Minibinder substitutions against rice germin-like protein 3-8

The target is the cupin type-1 domain of germin-like protein 3-8 from Oryza sativa subsp. japonica.

Target sequence: AGLAVASDTDNRFGFNVTAANAETFPGLNTLGVSIGRVDLAPGGVNPLHSHPRATELIHVVAGRVLAGFVSTAGEFYSKVLGEGETFVVPRGMIHFQYNVGGVAAQVITAFNSQMPGVVAAGSTLFGSDPEIPDAVLAKSFQVDAKIIK

Starting minibinder sequence: QSPYQLAMAMLINVMSLVRKSIAKIDESGDDSAEAKEHKEMLQMFLKYLERELAAVRADYEAEQAANQ

Predicted structure:
């Protein structure tokens, strides 16, 4: 079952993830790897997020997927991936997958950590307690502090 | 420090980077089918980001109106 079964994509984002990591598959504990499956309806998006503890390999099993990430230098790298193609997201980089095709996409994700972690780009960073000072956030994203306030 | 304002700032920043990526494809002179598809897909993603920004802005404005 697990990764063999498509997850339900009937939601706001049109995507879902099935993770096989040390938490959901304890046999991986101490082995330094994990794997996941992303299902994307046509037009579905795995929105901007990062994996703080792992590099991610994105491998497209079915469909056409635009994948991309933002580097620490502020450069954007992206590629349209077809069936059988792979894309690398370096550890900690904000990234996404977007199903640009007309059929459901199936993506396998591999990580060099048994527990990659997930940080949604907006909610955790900007909603922390205590709050990150606005000046720090503004400089970090090269935007006017007034916009962030 | 509204989460809406910060989400908008992030979206605006990423949209700027996507526009730069599209411009680089145009400036490269690469007319291959591959480059055309990549540009088209980036344009679709840009439209998705525009919709997300509009939705976040609408939620922010509704929250502000409710607080008046």

All structures and effects on binding described here come from computation, not from experiment.

The first design changes binder histidine 38 to glutamine. In helix 2, His38 hydrogen-bonds to target Ser78, including its backbone, and rests against Val80. The substitution is likely a setback. The variant cannot be placed reliably on the target, possibly because a flexible amide fails to reproduce the ring's combination of hydrogen bonding and packing. The starting design remains the current lead.

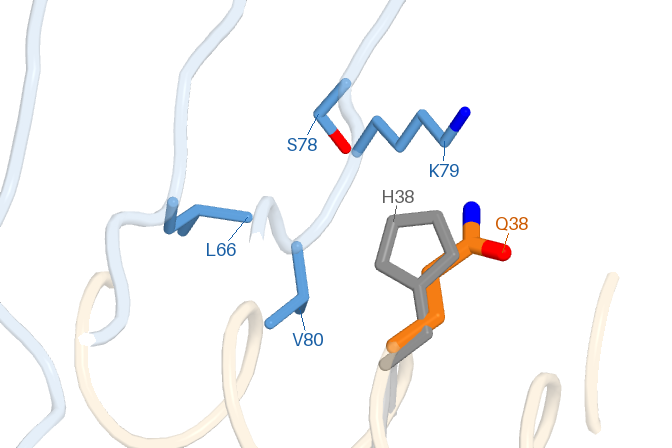
Histidine 38 to glutamine, overlaid on the earlier pose, with the old side chain gray, the new one orange, and target Leu66, Ser78, Lys79 and Val80 blue. These views use one predicted model apiece and draw its polar contacts as dashes; the description keeps to bonds found in a majority of the models.

In binder helix 1, leucine 6 to isoleucine alters a side chain that lies against target Phe126 and Leu137. With this substitution, the target is predicted to find the binder a looser partner. No dependable bound model emerges. Both residues are hydrophobic and equal in size, so the cost may come from branching next to the backbone, which changes the shape and suits a helix less well.

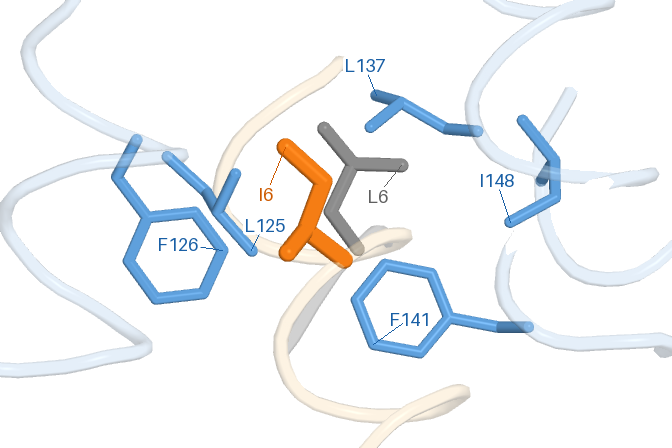
Leucine 6 to isoleucine, beside target Leu125, Phe126, Leu137 and Phe141.

The next design combines glutamine 1 to histidine with leucine 6 to methionine. Gln1, at the binder's tip, only grazes target Asp134, while Leu6 meets target Phe126 and Leu137. The variant is expected to bind less avidly than the current lead. Its placement is uncertain, and neither substitution can be blamed alone, although both designs altering position 6 fit a preference for leucine.

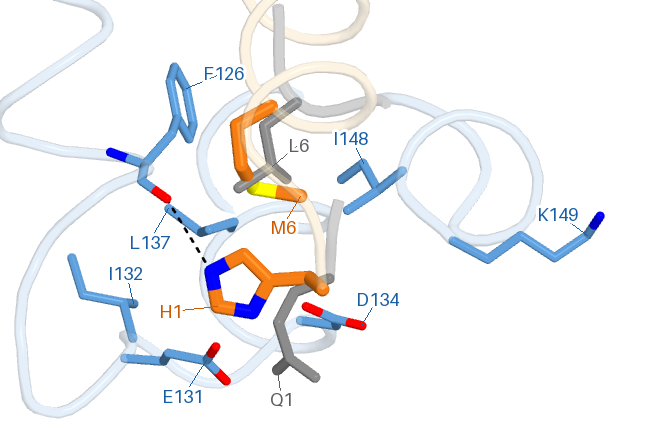
Glutamine 1 to histidine and leucine 6 to methionine, with target Phe126, Asp134 and Leu137.

Tyrosine 4 to leucine in helix 1 comes with aspartate 59 to lysine in helix 2. Neither original binder residue has a consistent contact with the target. The pair is likely an improvement. Leu4 brushes target Phe126, Lys59 makes no lasting contact, and binder Gln5 loses its packing against target Ile148. These contacts do not explain the gain or show which substitution supplies it. Both are carried forward in the current lead.

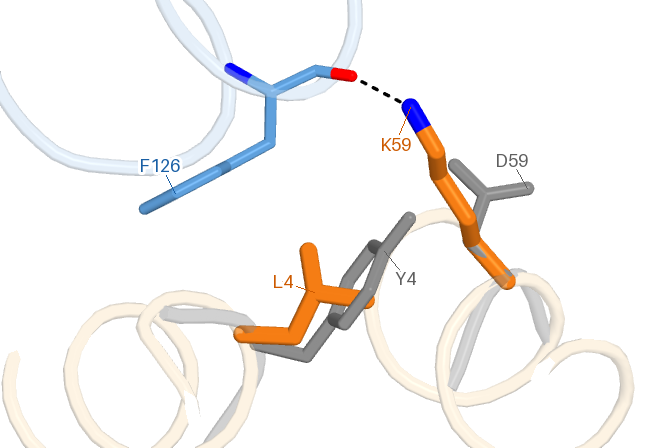
Tyrosine 4 to leucine and aspartate 59 to lysine, with target Phe126 and the old binder overlaid on the new pose.

Leucine 17 to isoleucine and lysine 24 to phenylalanine both fall in binder helix 1. Leu17 sits against target Val70 and Gly74, and Lys24 forms a salt bridge with target Glu75. If both are built in, the target is expected to find a much looser partner. The modelling gives no trustworthy arrangement. Removing the charge and reshaping the hydrophobic contact could each contribute.

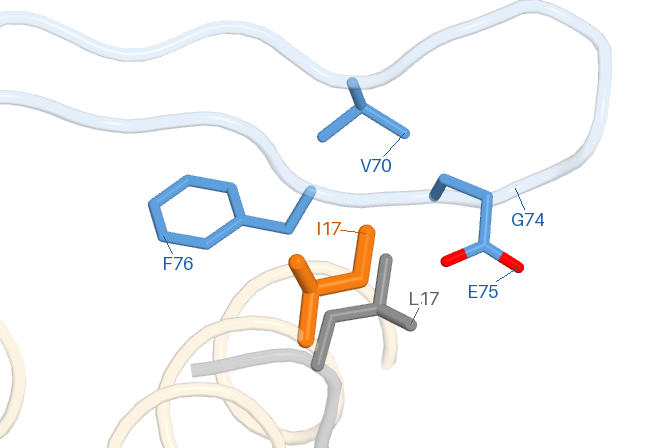
Leucine 17 to isoleucine, overlaid on the earlier pose near target Val70, Gly74, Glu75 and Phe76.

Methionine 41 to isoleucine changes a residue in binder helix 2 that touches target Leu66, Val80 and Val100. This variant is predicted to bind about as well as the current lead. Ile41 reaches the same residues, though binder Met44 loses contact with target Val100. The hydrophobic patch appears to accept either side chain, and the substitution is not kept.

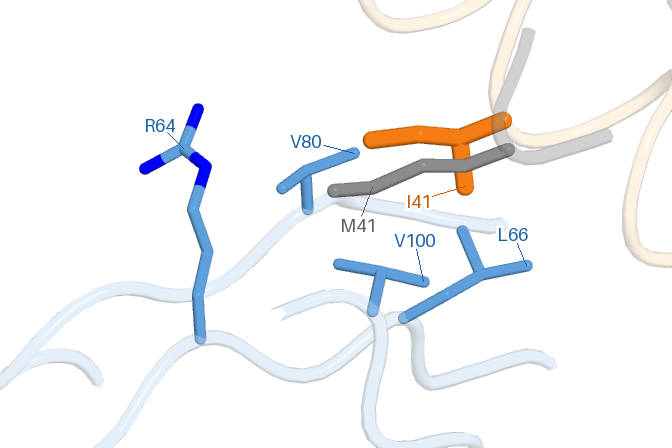
Methionine 41 to isoleucine, among target Arg64, Leu66, Val80 and Val100.

Valine 18 to methionine lengthens a side chain in binder helix 1 that leans on target Phe76. It is likely a large setback. The new contacts cannot be assigned with confidence, but a plausible reading is that compact valine fits beside the aromatic ring and methionine crowds it.

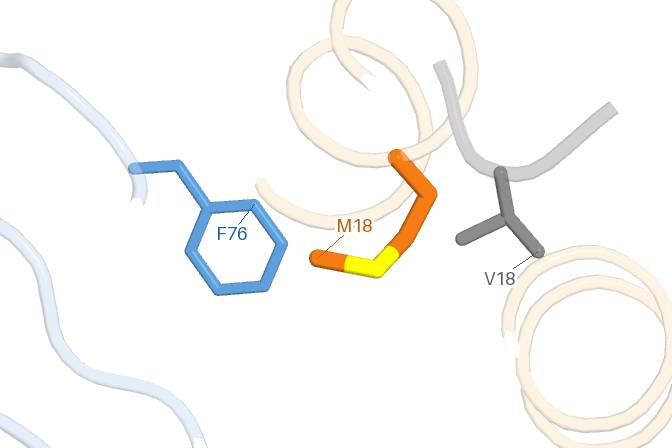
Valine 18 to methionine, next to target Phe76.

At the start of binder helix 1, proline 3 to methionine is paired with leucine 4 to tyrosine, which restores the starting residue. Pro3 packs against target Phe126, which Leu4 only skims. With these substitutions, the target is predicted to hold the binder more loosely. No clear binding mode results. The loss could reflect the missing proline ring, the return of tyrosine, or both.

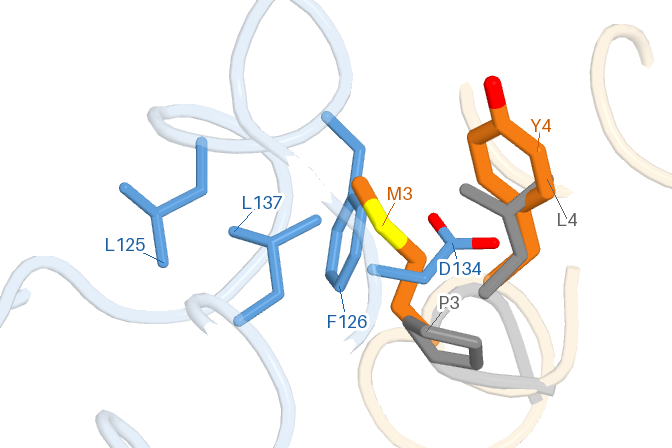
Proline 3 to methionine and leucine 4 to tyrosine, overlaid on the earlier pose near target Leu125 and Phe126.

Glutamate 37 to asparagine, in binder helix 2, replaces the salt-bridge partner of target Arg64. The variant is expected to bind far less avidly than the current lead. Its position on the target is unresolved. Asparagine is shorter and neutral, so it probably lacks both the reach and the charge to pair with the arginine.

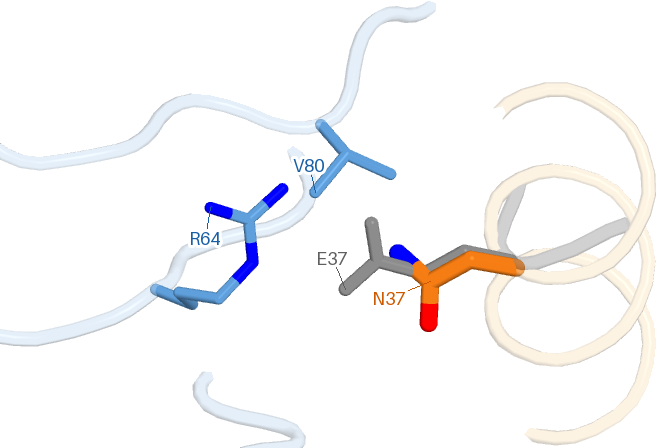
Glutamate 37 to asparagine, overlaid on the earlier pose beside target Arg64 and Val80.

Phenylalanine 45 to tryptophan and tyrosine 48 to valine change two aromatic residues in binder helix 2. Phe45 nestles against target Leu66, Phe96 and Tyr98, and Tyr48 contacts target Val45. Together they are likely a major setback. There is no reliable model of the complex. Tryptophan may be too bulky and valine too short, but this design cannot separate the effects.

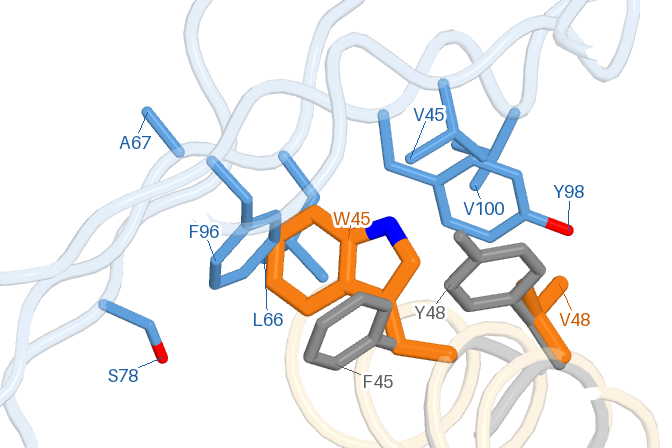
Phenylalanine 45 to tryptophan and tyrosine 48 to valine, overlaid on the earlier pose with target Val45, Leu66, Phe96 and Tyr98.

In binder helix 1, proline 3 to phenylalanine accompanies leucine 11 to methionine. Pro3 rests on target Phe126, and Leu11 lightly touches target Leu48. If both are introduced, the predicted result is a much looser partner for the target. The variant finds no convincing placement. Both designs that replace Pro3 lose ground, which suggests that its small, rigid ring is useful, although each carries another substitution.

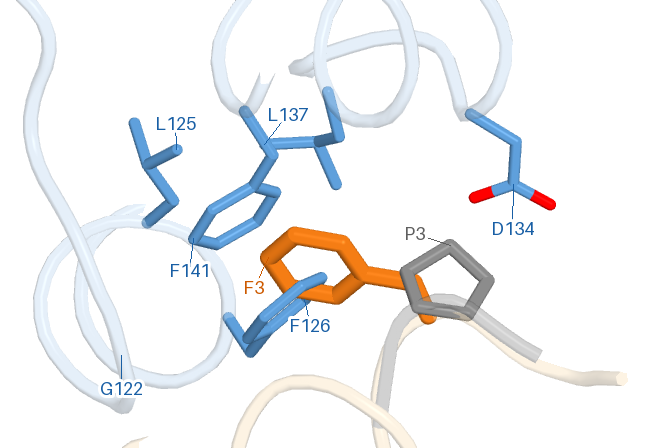
Proline 3 to phenylalanine, overlaid on the earlier pose near target Leu125, Phe126 and Leu137.

Valine 56 to serine puts a small polar residue in binder helix 2, where valine just reaches target Ser123. The variant is predicted to bind less avidly than the current lead. Ser56 has no persistent target contact. Elsewhere, binder Ala9 gains packing against target Val143, and binder Leu17 parts from target Gly74. These distant changes may reflect a shift in how the helices sit, but the cause of the loss is unclear.

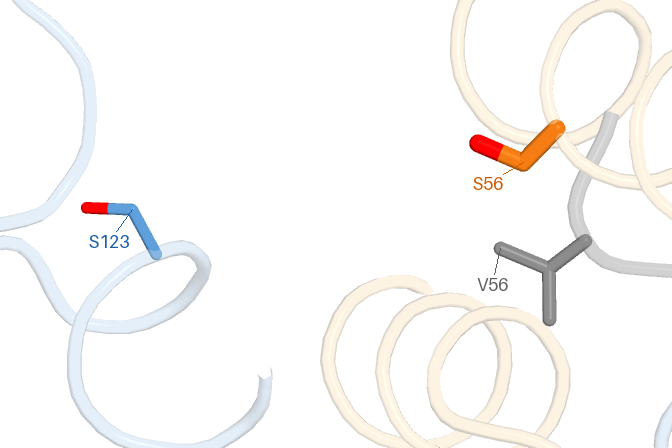
Valine 56 to serine, near target Ser123.

Phenylalanine 45 to valine, made alone, exchanges the binder ring that meets target Leu66, Phe96 and Tyr98 for a short branched group. It is likely a severe setback. The bound arrangement becomes uncertain. Since valine is also hydrophobic, this largely aromatic patch seems to need the reach and flat surface of phenylalanine.

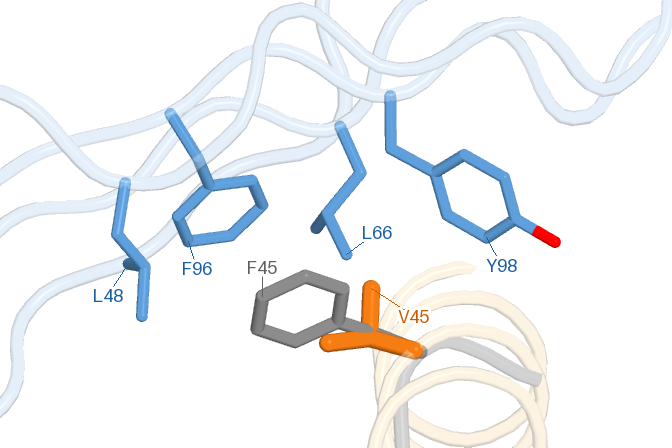
Phenylalanine 45 to valine, overlaid on the earlier pose with target Leu48, Leu66, Phe96 and Tyr98.

Alanine 55 to isoleucine enlarges a residue in binder helix 2 that has no regular contact with the target. With this substitution, the target is expected to find the binder a tighter partner. Ile55 makes glancing contact with target Arg12. It may help shelter that arginine's salt bridge to binder Glu52, though so light a touch is thin evidence. Ile55 joins the current lead.

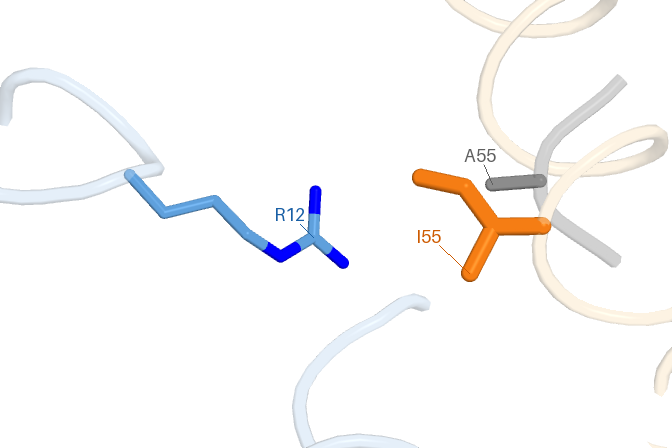
Alanine 55 to isoleucine, beside target Arg12.

Alanine 7 to aspartate adds a charge to binder helix 1, at a position that makes no stable target contact. The variant is computed to bind about as well as the current lead. Asp7 lies against target Gly122 and Ser123 and hydrogen-bonds to Ser123 and Thr124, including their backbones. The new bonds may only repay the cost of stripping water from the carboxylate. Ala7 stays.

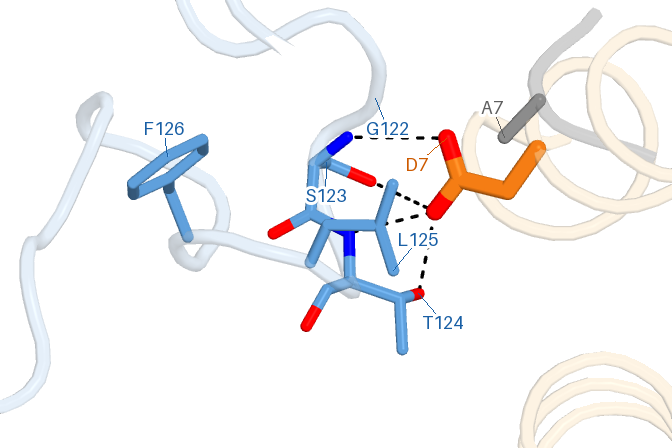
Alanine 7 to aspartate, with target Gly122, Ser123 and Thr124.

Glutamate 52 to glutamine neutralizes the residue in binder helix 2 that forms a salt bridge with target Arg12. This is likely a large setback. Modelling yields no well-defined complex. Glutamine has nearly the size and shape of glutamate, which points to the negative charge as the important feature.

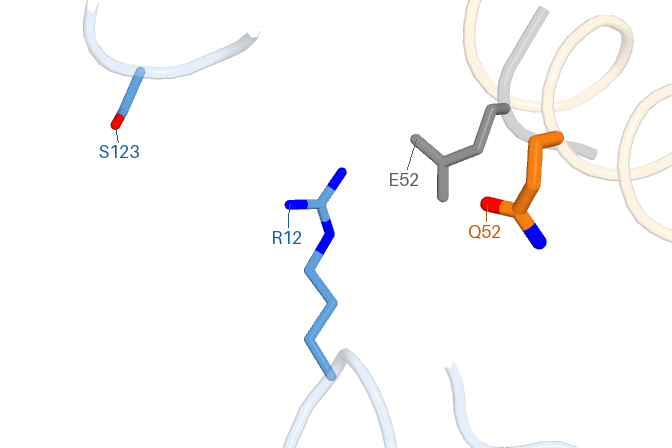
Glutamate 52 to glutamine, near target Arg12 and Ser123.

Methionine 41 to alanine trims a binder side chain that, in the current lead, contacts target Val80 and Val100. If it is engineered in, the target is predicted to find a much tighter partner. Ala41 fits against target Leu66 and Val100, and binder Glu37 gains packing against target Val80. Given that isoleucine makes little difference here, a small residue may let helix 2 settle in a way that neither larger one allows. Ala41 is carried forward.

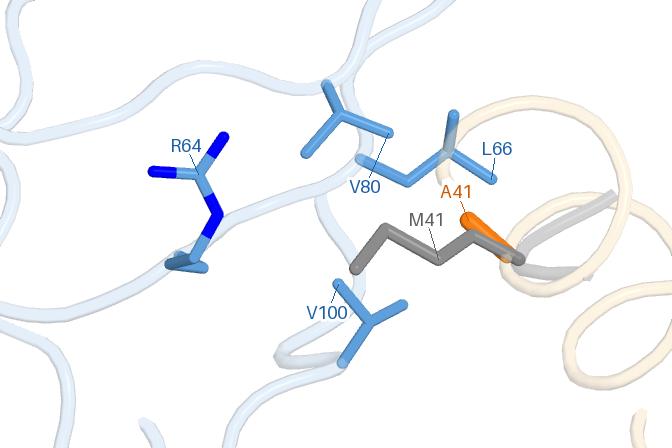
Methionine 41 to alanine, among target Arg64, Leu66, Val80 and Val100.

Glutamate 52 to lysine reverses the charge of the binder residue paired with target Arg12. The variant is expected to bind far less avidly than the current lead. Lys52 places a positive charge close to the arginine. Binder Val14, Leu17 and Val18 lose their respective contacts with target Leu48, Val70 and Phe76, while binder Gln5 regains target Ile148. Repulsion may displace the binder, although the glutamine variant suggests that losing the salt bridge is already costly. Glu52 stays.

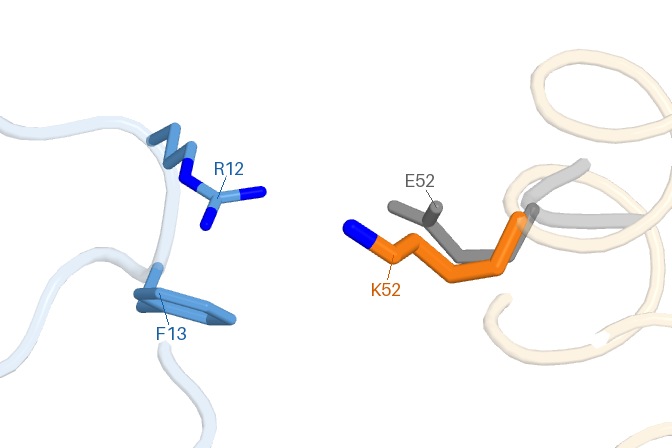
Glutamate 52 to lysine, with target Arg12 and Phe13 and the old binder overlaid on the new pose.

The best design overall carries tyrosine 4 to leucine, methionine 41 to alanine, alanine 55 to isoleucine and aspartate 59 to lysine. It is predicted to bind far better than the start, and its interface is modelled with confidence.

Final sequence: QSPLQLAMAMLINVMSLVRKSIAKIDESGDDSAEAKEHKEALQMFLKYLERELAIVRAKYEAEQAANQ

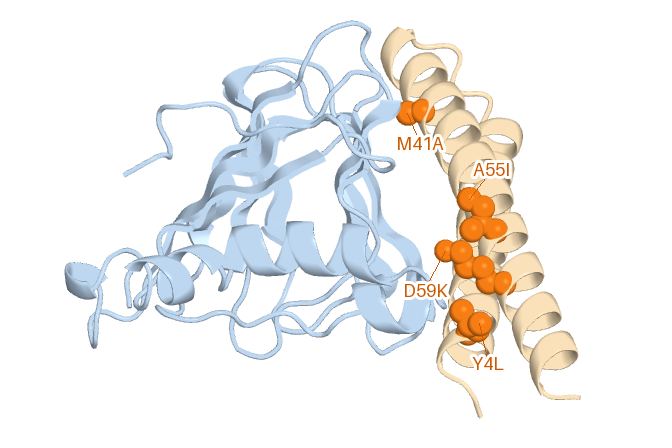
The whole final complex, with the target pale blue, the binder pale orange and the side chains that differ from the start as orange spheres.

The predictions favor a binder whose helix 2 presents a hydrophobic face between two acidic residues, Glu37 for target Arg64 and Glu52 for target Arg12. Between them, they favor phenylalanine at 45 against target Leu66, Phe96 and Tyr98, a small alanine at 41 against target Leu66 and Val100, and histidine at 38 to hydrogen-bond with target Ser78. Binder Leu42, Met44 and Tyr48 complete this face. On helix 1, Leu17, a compact Val18 and Ser21 gather around target Phe76, while binder Met10 and Val14 meet target Ile94 and Leu48.

Toward the binder's edges, the predictions support leucine at 6, isoleucine at 55 and valine at 56, and less certainly Pro3 and the pair of Leu4 and Lys59. They offer no reward for the extra hydrogen bonds of an aspartate at 7. They argue most strongly against removing the negative charge at 37 or 52, shrinking the aromatic residue at 45, and lengthening the side chain at 18.